# Substitutions in an antibody Fv against an addiction module antitoxin

Target, an addiction module antitoxin: MTDQPFIQVEASATFNRNLRTLAKKYRSIRNDIQPVIEQLQQGELPGDQIPGVSYAIFKLRVRNSDAQKGKSGGYRLIYYVKTATGIILLTVYTKSEQVDIAAKDIQSIIAEYEQQTINDEERDI

Starting Fv: VH: QVQLQESGPGLVKPSETLSLTCTVSGFSVTDHNLHWVRQAPGKGLEWLGVIDTEGGTDYNTPFTSRLTISVDTSKNQFSLKLSSVTAADTAVYYCARSRQFTLDHWGQGTLVTVSS VL: EIVLTQSPDFQSVTPKEKVTITCRASQSVLNFLHWYQQKPDQSPKLLIKHASTLVSGIPSRFSGSGSGTDFTLTINSLEAEDAATYYCQQGYIFPYTFGQGTKLEIK

A model of the two together, with the target as the first chain:
Amino acid sequence: MTDQPFIQVEASATFNRNLRTLAKKYRSIRNDIQPVIEQLQQGELPGDQIPGVSYAIFKLRVRNSDAQKGKSGGYRLIYYVKTATGIILLTVYTKSEQVDIAAKDIQSIIAEYEQQTINDEERDI
Amino acid sequence: QVQLQESGPGLVKPSETLSLTCTVSGFSVTDHNLHWVRQAPGKGLEWLGVIDTEGGTDYNTPFTSRLTISVDTSKNQFSLKLSSVTAADTAVYYCARSRQFTLDHWGQGTLVTVSS
Amino acid sequence: EIVLTQSPDFQSVTPKEKVTITCRASQSVLNFLHWYQQKPDQSPKLLIKHASTLVSGIPSRFSGSGSGTDFTLTINSLEAEDAATYYCQQGYIFPYTFGQGTKLEIK
């Protein structure tokens, strides 16, 4: 029996685009990521905080079940704890395709996400 | 068993560079974010900076021009260098590990005195 | 930078009594507020993580509450060994910051 509040997990446009691209090569990616989404929805915060940015940004290593044995190929999932009940999946990549993520890239993804949210709120009014 | 142990000289002359090493056991320096925190005698705790699992760093604002944190994965160690020290840098220096965004394990601390 | 302000700075307390220490953040840190105990000549020890979660091995007389900007550490029956300095710390955004500390002494 859990006493945790429910957390809304959303995805940025960048996350969705990268997920689709990776899914072409790694067919199990959605199954590999689903347990992480469930952890986040339960209020668990896996991974480590990324320095060098003004936001609560976290990097999580996720096992890639499609990766060849003996190769480094796990996913990196970047997420943003925006509010007490709201988490935004910012991006996902593999170490083989991207060594790391720069602070300016994180800031750009957040800026794009925030602009989309403002536009949606203005339409709803 | 998770342990962190600071080492380095206890006395540093003004204007020189303070250099400390933290030796880590029970986990790899690449598993978690690693921090330096200091405490001047009779004063509160002051966070100095962090190095992440891939070498990214962030330093507290007063130290951005003087502080370097680095890791040596082959020795399972990480280090602090603080240049151009003054008497105001006299403190006990702690290394610490963060897990789930808390500083859950600390070294015993080492006193560094800056004196002529 | 997120400033944490503790209250009180110092308190002299009779054994067996209830003690409360407050921590106020200059902006919301959600529940990323942690409490540490430091005894003389020792390193800090984590007591409470994420505002209210008691760390394994810490006596149940310690508890934490709050979210956002206002947080409280409570000791429900003070024991002599609880004489120490207590710090709050936010881990929401870098740089991490600490409160100025609250020193508890036993009468």

The site centres on the target loop containing Gln49 and Pro51. Leu45, Phe58 and Val81 offer a hydrophobic surface, while Lys59, Arg76 and Asp100 form a charged patch. Binder residues are marked HC (heavy chain) or LC (light chain), unmarked residues belong to the target, and numbering is sequential along each chain. All structures and binding outcomes are predictions from a modelled interface, not measurements.

## Design 1: HC Phe101→Asn

HC Phe101, in CDR-H3, rests against Leu45, Gln49 and Phe58. Replacing it with asparagine is expected to enhance affinity, and this becomes the working design.

The asparagine keeps only the Phe58 contact, and LC Tyr92 loses a hydrogen bond to Val81. However, HC Gln100 gains backbone-to-backbone hydrogen bonds with Gly47 and Gln49, and LC His50 meets Leu45. The smaller side chain probably lets the two loops settle together.

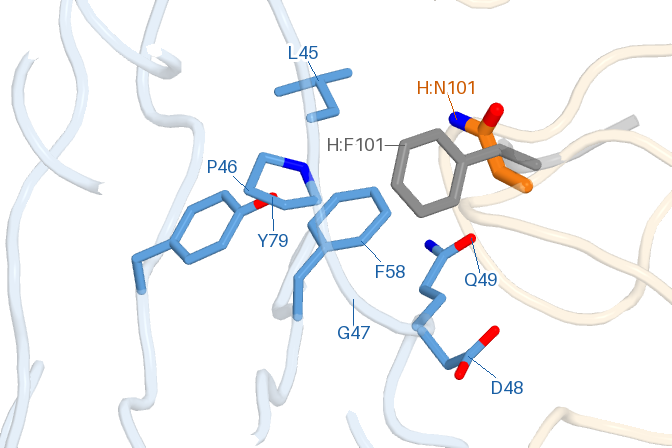
HC Phe101→Asn beside Leu45, Gly47, Gln49 and Phe58, with the old side chain gray, the new one orange and target residues blue. Throughout, dashed lines are the polar contacts of just the one model drawn; some don't hold up in repeat predictions, and the text doesn't count them.

## Design 2: HC Asp58→Leu, LC Leu30→Val, LC Gly91→Pro

HC Asp58 touches Pro51 and hydrogen-bonds to the Gly52 backbone, LC Leu30 touches Thr83, and the LC Gly91 backbone bonds to Gln49. With all three substituted, computed binding goes down sharply.

HC Leu58 contacts Pro51 and Gly52 without the hydrogen bond, LC Val30 shifts to Ala84, and LC His50 leaves Leu45. LC Pro91 retains the Gln49 bond but may strain CDR-L3. These effects cannot be separated.

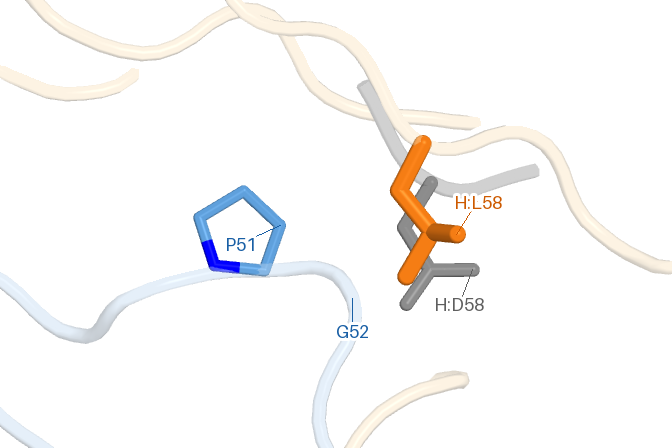
HC Asp58→Leu beside Pro51 and Gly52.

## Design 3: LC Asn31→Arg, LC Tyr92→Leu

LC Asn31, in CDR-L1, has no lasting target contact, while LC Tyr92, in CDR-L3, lies against Ala56 and bonds to Gln49 through its backbone. The substituted design is predicted to bind worse.

LC Arg31 gains a hydrogen bond to the Gly43 backbone, but LC Leu92 misses Ala56, and both HC Gln100 and LC Gly91 lose bonds to Gln49. The aromatic ring may help seat the loops around that residue.

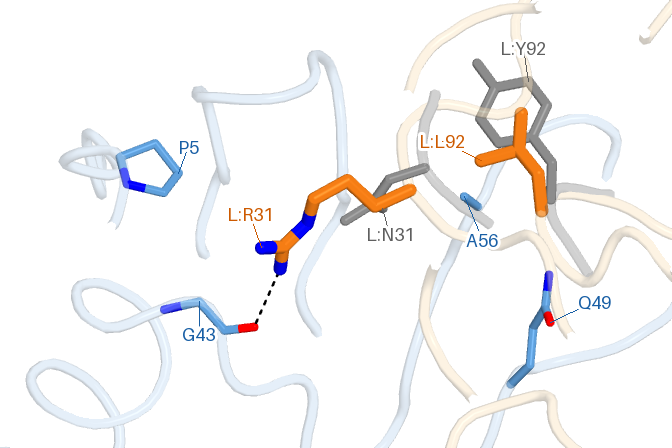
LC Tyr92→Leu and LC Asn31→Arg with Gly43, Gln49 and Ala56.

## Design 4: LC Leu30→Ile, LC Ile93→Leu, LC Tyr96→Gly

LC Leu30 touches Thr83, LC Ile93 touches Tyr55, and LC Tyr96 hydrogen-bonds to Gln49. On substitution, the modelled interface deteriorates.

Both conservative changes preserve their contacts, and LC Ile30 adds Ala84. LC Gly96 cannot reach Gln49, and HC Gln100 also loses its bond there, making removal of the tyrosine the likeliest cause.

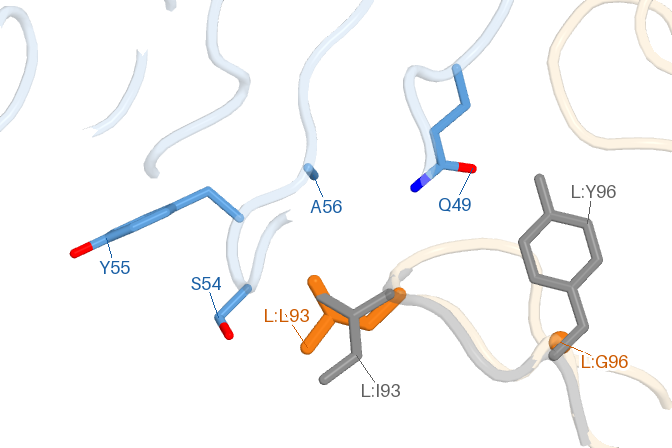
LC Ile93→Leu and LC Tyr96→Gly with Gln49, Tyr55 and Ala56.

## Design 5: LC Ile93→Leu

Here LC Ile93, which contacts Tyr55 from CDR-L3, changes alone. Computed binding is essentially unchanged, and the working design stays as it is.

Leucine makes the same contact. Elsewhere, HC Glu54 gains a salt bridge to Arg76 and LC Gly91 loses its Gln49 bond. This tolerance suggests that the other substitutions account for design 4.

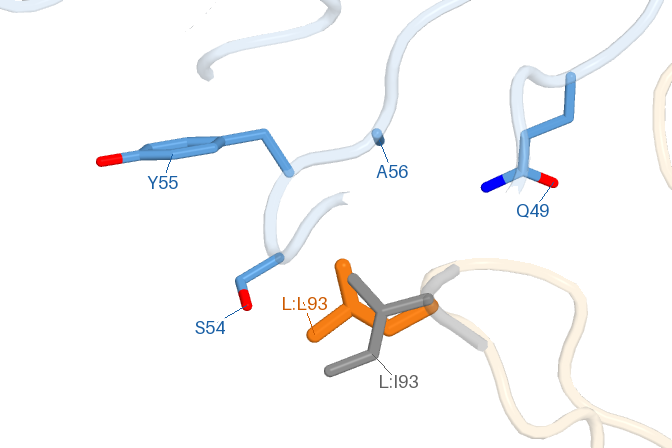
LC Ile93→Leu near Ser54, Tyr55 and Ala56.

## Design 6: HC His32→Phe, HC Gln100→Glu, LC Tyr96→Trp

HC His32 hydrogen-bonds to Asp48, HC Gln100 to the backbones of Leu45, Gly47 and Gln49, and LC Tyr96 to Gln49. Together, the substitutions are expected to reduce affinity.

LC Trp96 still bonds to Gln49, but HC Phe32 only grazes Asp48, and HC Glu100 retains just its packing against Leu45. The lost heavy-chain hydrogen bonds are a plausible cause, since neither new side chain can act as a donor.

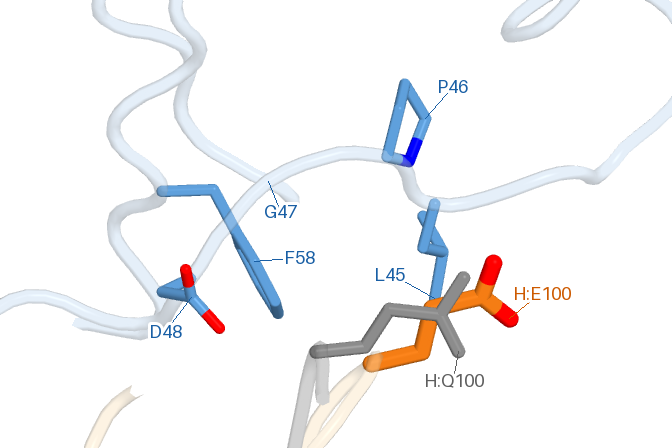
HC Gln100→Glu beside Leu45, Gly47 and Asp48.

## Design 7: HC Glu54→Asp, LC Phe32→Glu, LC Ile93→Leu

HC Glu54 forms a salt bridge with Lys59 close to Asp100, LC Phe32 covers Leu45 and Val81, and LC Ile93 meets Tyr55. Computed binding goes down with this combination.

HC Asp54 pairs with both Lys59 and Arg76, and LC Leu93 adds Ala56. However, LC Glu32 loses Val81, and HC Gln100 releases Leu45. Placing a carboxylate on a hydrophobic surface probably outweighs the gains.

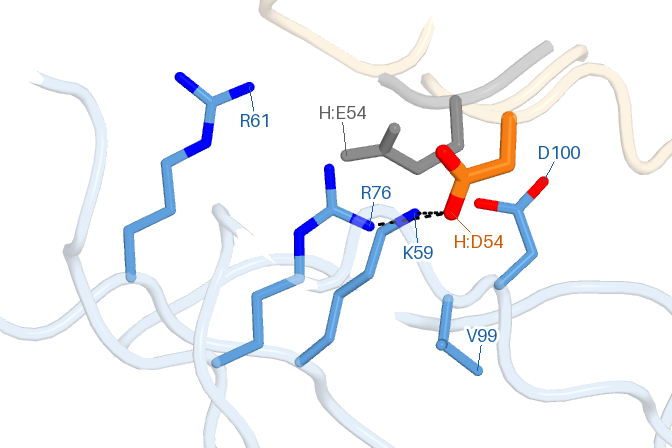
HC Glu54→Asp among Lys59, Arg76 and Asp100.

## Design 8: HC Asn33→Asp, LC Ile93→Trp

HC Asn33, in CDR-H1, hydrogen-bonds to the Gln49 backbone, and LC Ile93 sits against Tyr55. With both replaced, the design is predicted to bind far worse.

The Fv adopts a different pose, with HC Asp33 pairing with Arg20 and LC Trp93 contacting Leu19, Ala23, Ile29 and Arg30. The added charge, the added bulk or both may be incompatible with the original site.

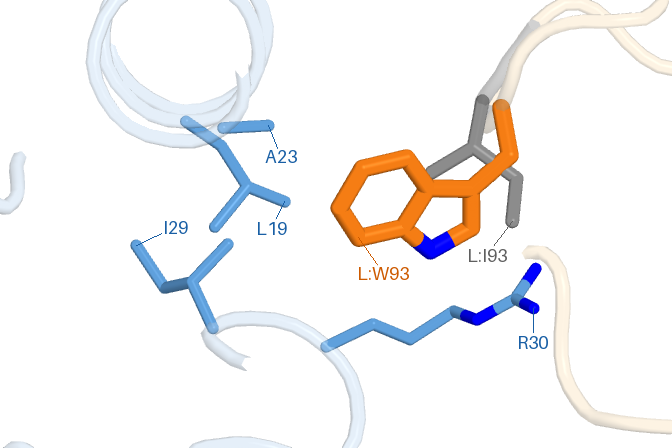
LC Ile93→Trp with Leu19, Ala23, Ile29 and Arg30, the old binder superimposed on the new pose.

## Design 9: HC Glu54→Asp, HC Asp58→Gly, LC Gly91→Ser

In CDR-H2, HC Glu54 pairs with Lys59 and HC Asp58 contacts Pro51 and Gly52, while LC Gly91 bonds to Gln49. The modelled interface improves, and all three substitutions enter the working design.

HC Asp54 bridges Lys59 and Arg76, and HC Asp52 gains a salt bridge to Lys59. HC Gly58 scarcely reaches Pro51, and LC Ser91 keeps the backbone bond. Better charge pairing may offset hydrogen bonds lost by HC His32 and HC Gln100, although no substitution is tested alone.

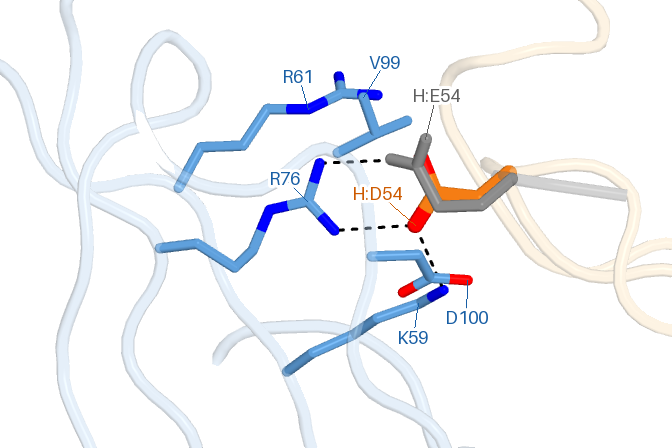
HC Glu54→Asp with Lys59, Arg61, Arg76 and Asp100.

## Design 10: HC Gly56→Lys, LC Ile93→Leu

HC Gly56, in CDR-H2, only brushes Pro51, and LC Ile93 contacts Tyr55. This pair of substitutions is expected to enhance affinity, and both are carried forward.

HC Lys56 lies along Pro51, forms a salt bridge with Asp100 and hydrogen-bonds to the Ile101 backbone. LC Leu93 simply keeps Tyr55 and was neutral in design 5, so the lysine probably supplies the gain. Its charge may also ease repulsion between HC Asp54 and the target's Asp100.

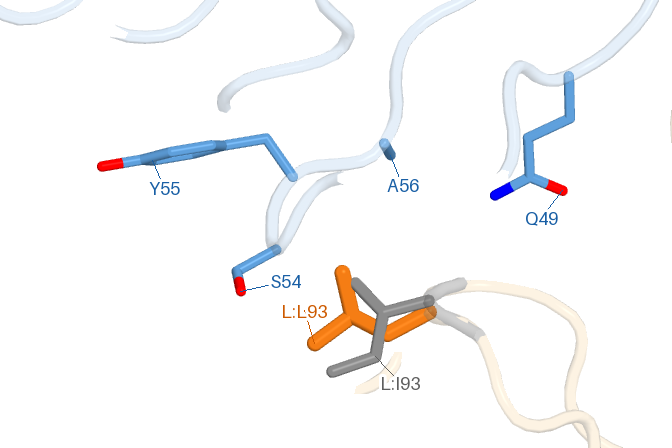
LC Ile93→Leu beside Tyr55 and Ala56.

## Design 11: HC Asn33→Asp

In the working design, HC Asn33 touches Asp48 and bonds to the Gln49 backbone. With aspartate there, computed binding goes down.

The hydrogen bond disappears, and both HC Asp33 and HC Asp52 now lie near the negative Asp48. Because the side chain hardly changes size, repulsion and the missing amide donor are the likely reasons.

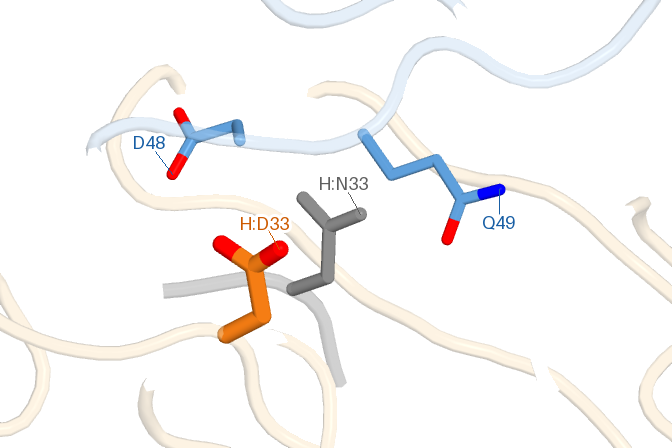
HC Asn33→Asp beside Asp48 and Gln49.

## Design 12: LC Phe32→Glu, LC Tyr96→Trp

LC Phe32, in CDR-L1, now spans Leu45, Phe58 and Val81, while LC Tyr96 bonds to Gln49. The modelled interface deteriorates when both change.

LC Trp96 preserves its bond, but LC Glu32 retains only Leu45. LC His50 also leaves Leu45, and LC Ser91 loses its Gln49 bond. As in design 7, the hydrophobic surface appears to prefer a ring to a charge.

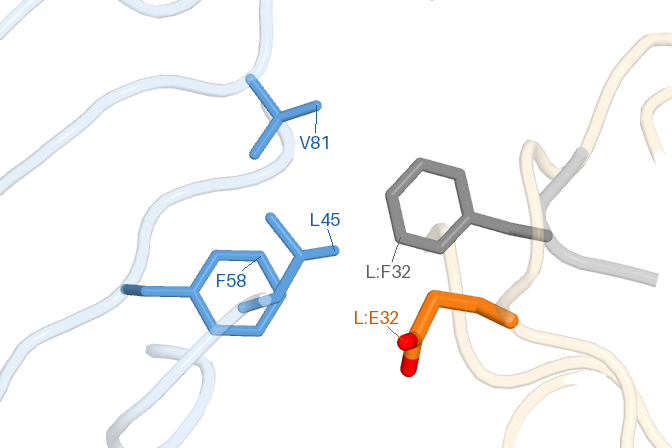
LC Phe32→Glu with Leu45, Phe58 and Val81.

## Design 13: HC His32→Phe, HC Asp54→Trp, LC Tyr92→Asn

HC His32 has marginal contact with Asp48, HC Asp54 bridges Lys59 and Arg76, and LC Tyr92 engages Gln49 and Ala56. These substitutions are expected to reduce affinity greatly.

No reliable pose emerges, so contacts cannot explain the result. Exchanging a paired carboxylate for bulky tryptophan is one plausible contributor.

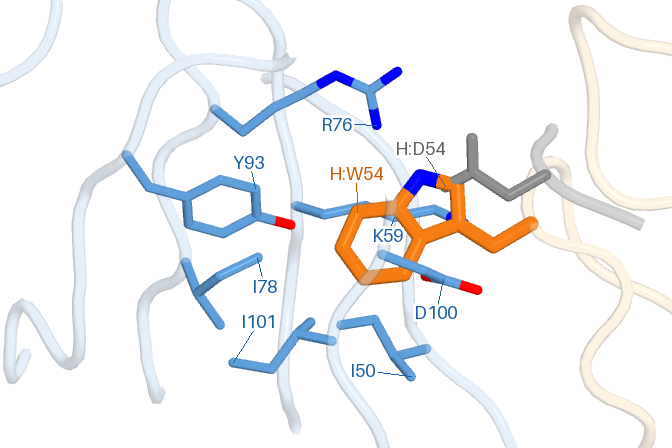
HC Asp54→Trp with Lys59, Arg76 and Asp100.

## Design 14: HC Gly58→Pro, LC Phe94→Gln

HC Gly58 skims Pro51, while LC Phe94, in CDR-L3, lies across Gln49, Ile50 and Pro51. The resulting design is predicted to bind much worse.

LC Gln94 keeps Pro51 and bonds to the Gly52 backbone but gives up Gln49 and Ile50. HC Pro58 meets Pro51 as HC Lys56 loses that contact. Lost aromatic packing, a distorted CDR-H2 or both could be responsible.

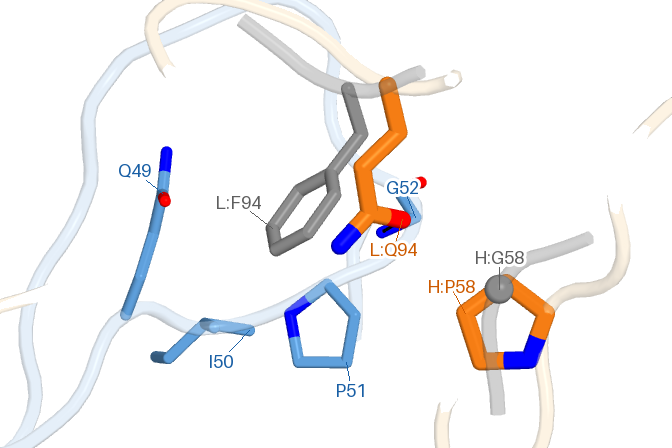
LC Phe94→Gln and HC Gly58→Pro around Gln49, Ile50, Pro51 and Gly52.

## Design 15: HC Asn33→Gly, HC Asp54→Gly, LC Tyr96→Leu

HC Asn33 and LC Tyr96 both hydrogen-bond to Gln49, and HC Asp54 pairs with Lys59 and Arg76. After substitution, computed binding goes down steeply.

The Fv cannot be placed with confidence, leaving its contacts unknown. Removing polar anchors from the central loop and the charged patch at once probably costs too much.

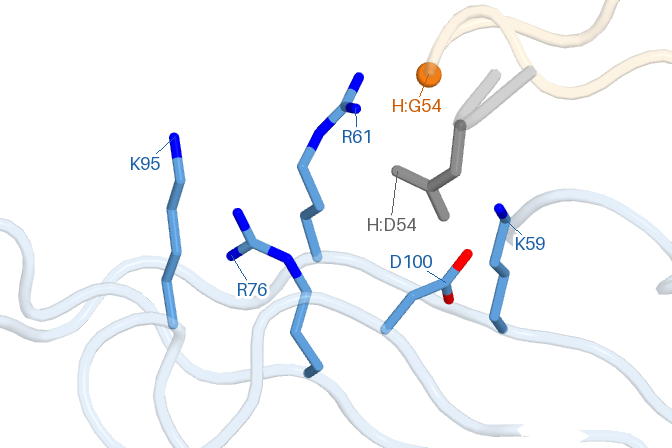
HC Asp54→Gly with Lys59, Arg76 and Asp100.

## The resulting Fv

The best overall is design 10: VH: QVQLQESGPGLVKPSETLSLTCTVSGFSVTDHNLHWVRQAPGKGLEWLGVIDTDGKTGYNTPFTSRLTISVDTSKNQFSLKLSSVTAADTAVYYCARSRQNTLDHWGQGTLVTVSS VL: EIVLTQSPDFQSVTPKEKVTITCRASQSVLNFLHWYQQKPDQSPKLLIKHASTLVSGIPSRFSGSGSGTDFTLTINSLEAEDAATYYCQQSYLFPYTFGQGTKLEIK

It carries HC Glu54→Asp, HC Gly56→Lys, HC Asp58→Gly, HC Phe101→Asn, LC Gly91→Ser and LC Ile93→Leu. Its interface is modelled with confidence, and it is predicted to bind far better than the starting Fv.

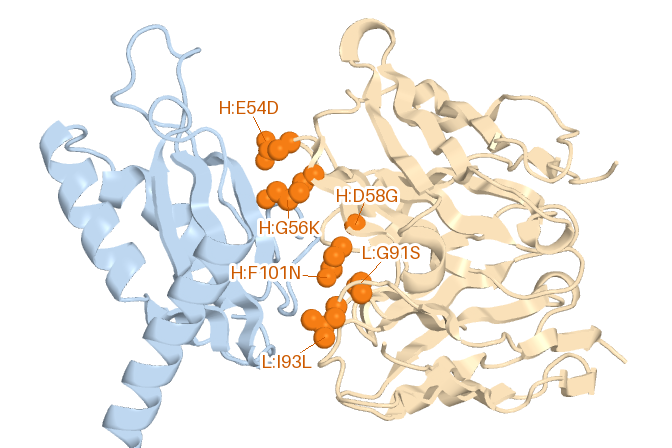
The final complex, with the target pale blue, the binder pale orange and the side chains that differ from the start as orange spheres.

## What the target wants from a binder

Around Gln49, the predictions favor hydrogen bonds from a neutral amide at HC 33, tyrosine at LC 96 and the backbone of LC 91 and LC 92. Nearby, they prefer a compact asparagine to phenylalanine at HC 101. At the charged patch, they favor aspartates at HC 52 and HC 54 for Lys59, the latter also reaching Arg76, and lysine at HC 56 for Asp100.

Aromatic rings appear preferred at LC 32, LC 92 and LC 94, though that evidence comes from combined substitutions. LC 93 accepts either isoleucine or leucine against Tyr55.

The predictions disfavor an acid at HC 33, beside Asp48. With less certainty about individual effects, they also disfavor acids at LC 32 and HC 100, proline at HC 58 or LC 91, tryptophan at LC 93, and loss of the HC 54 carboxylate.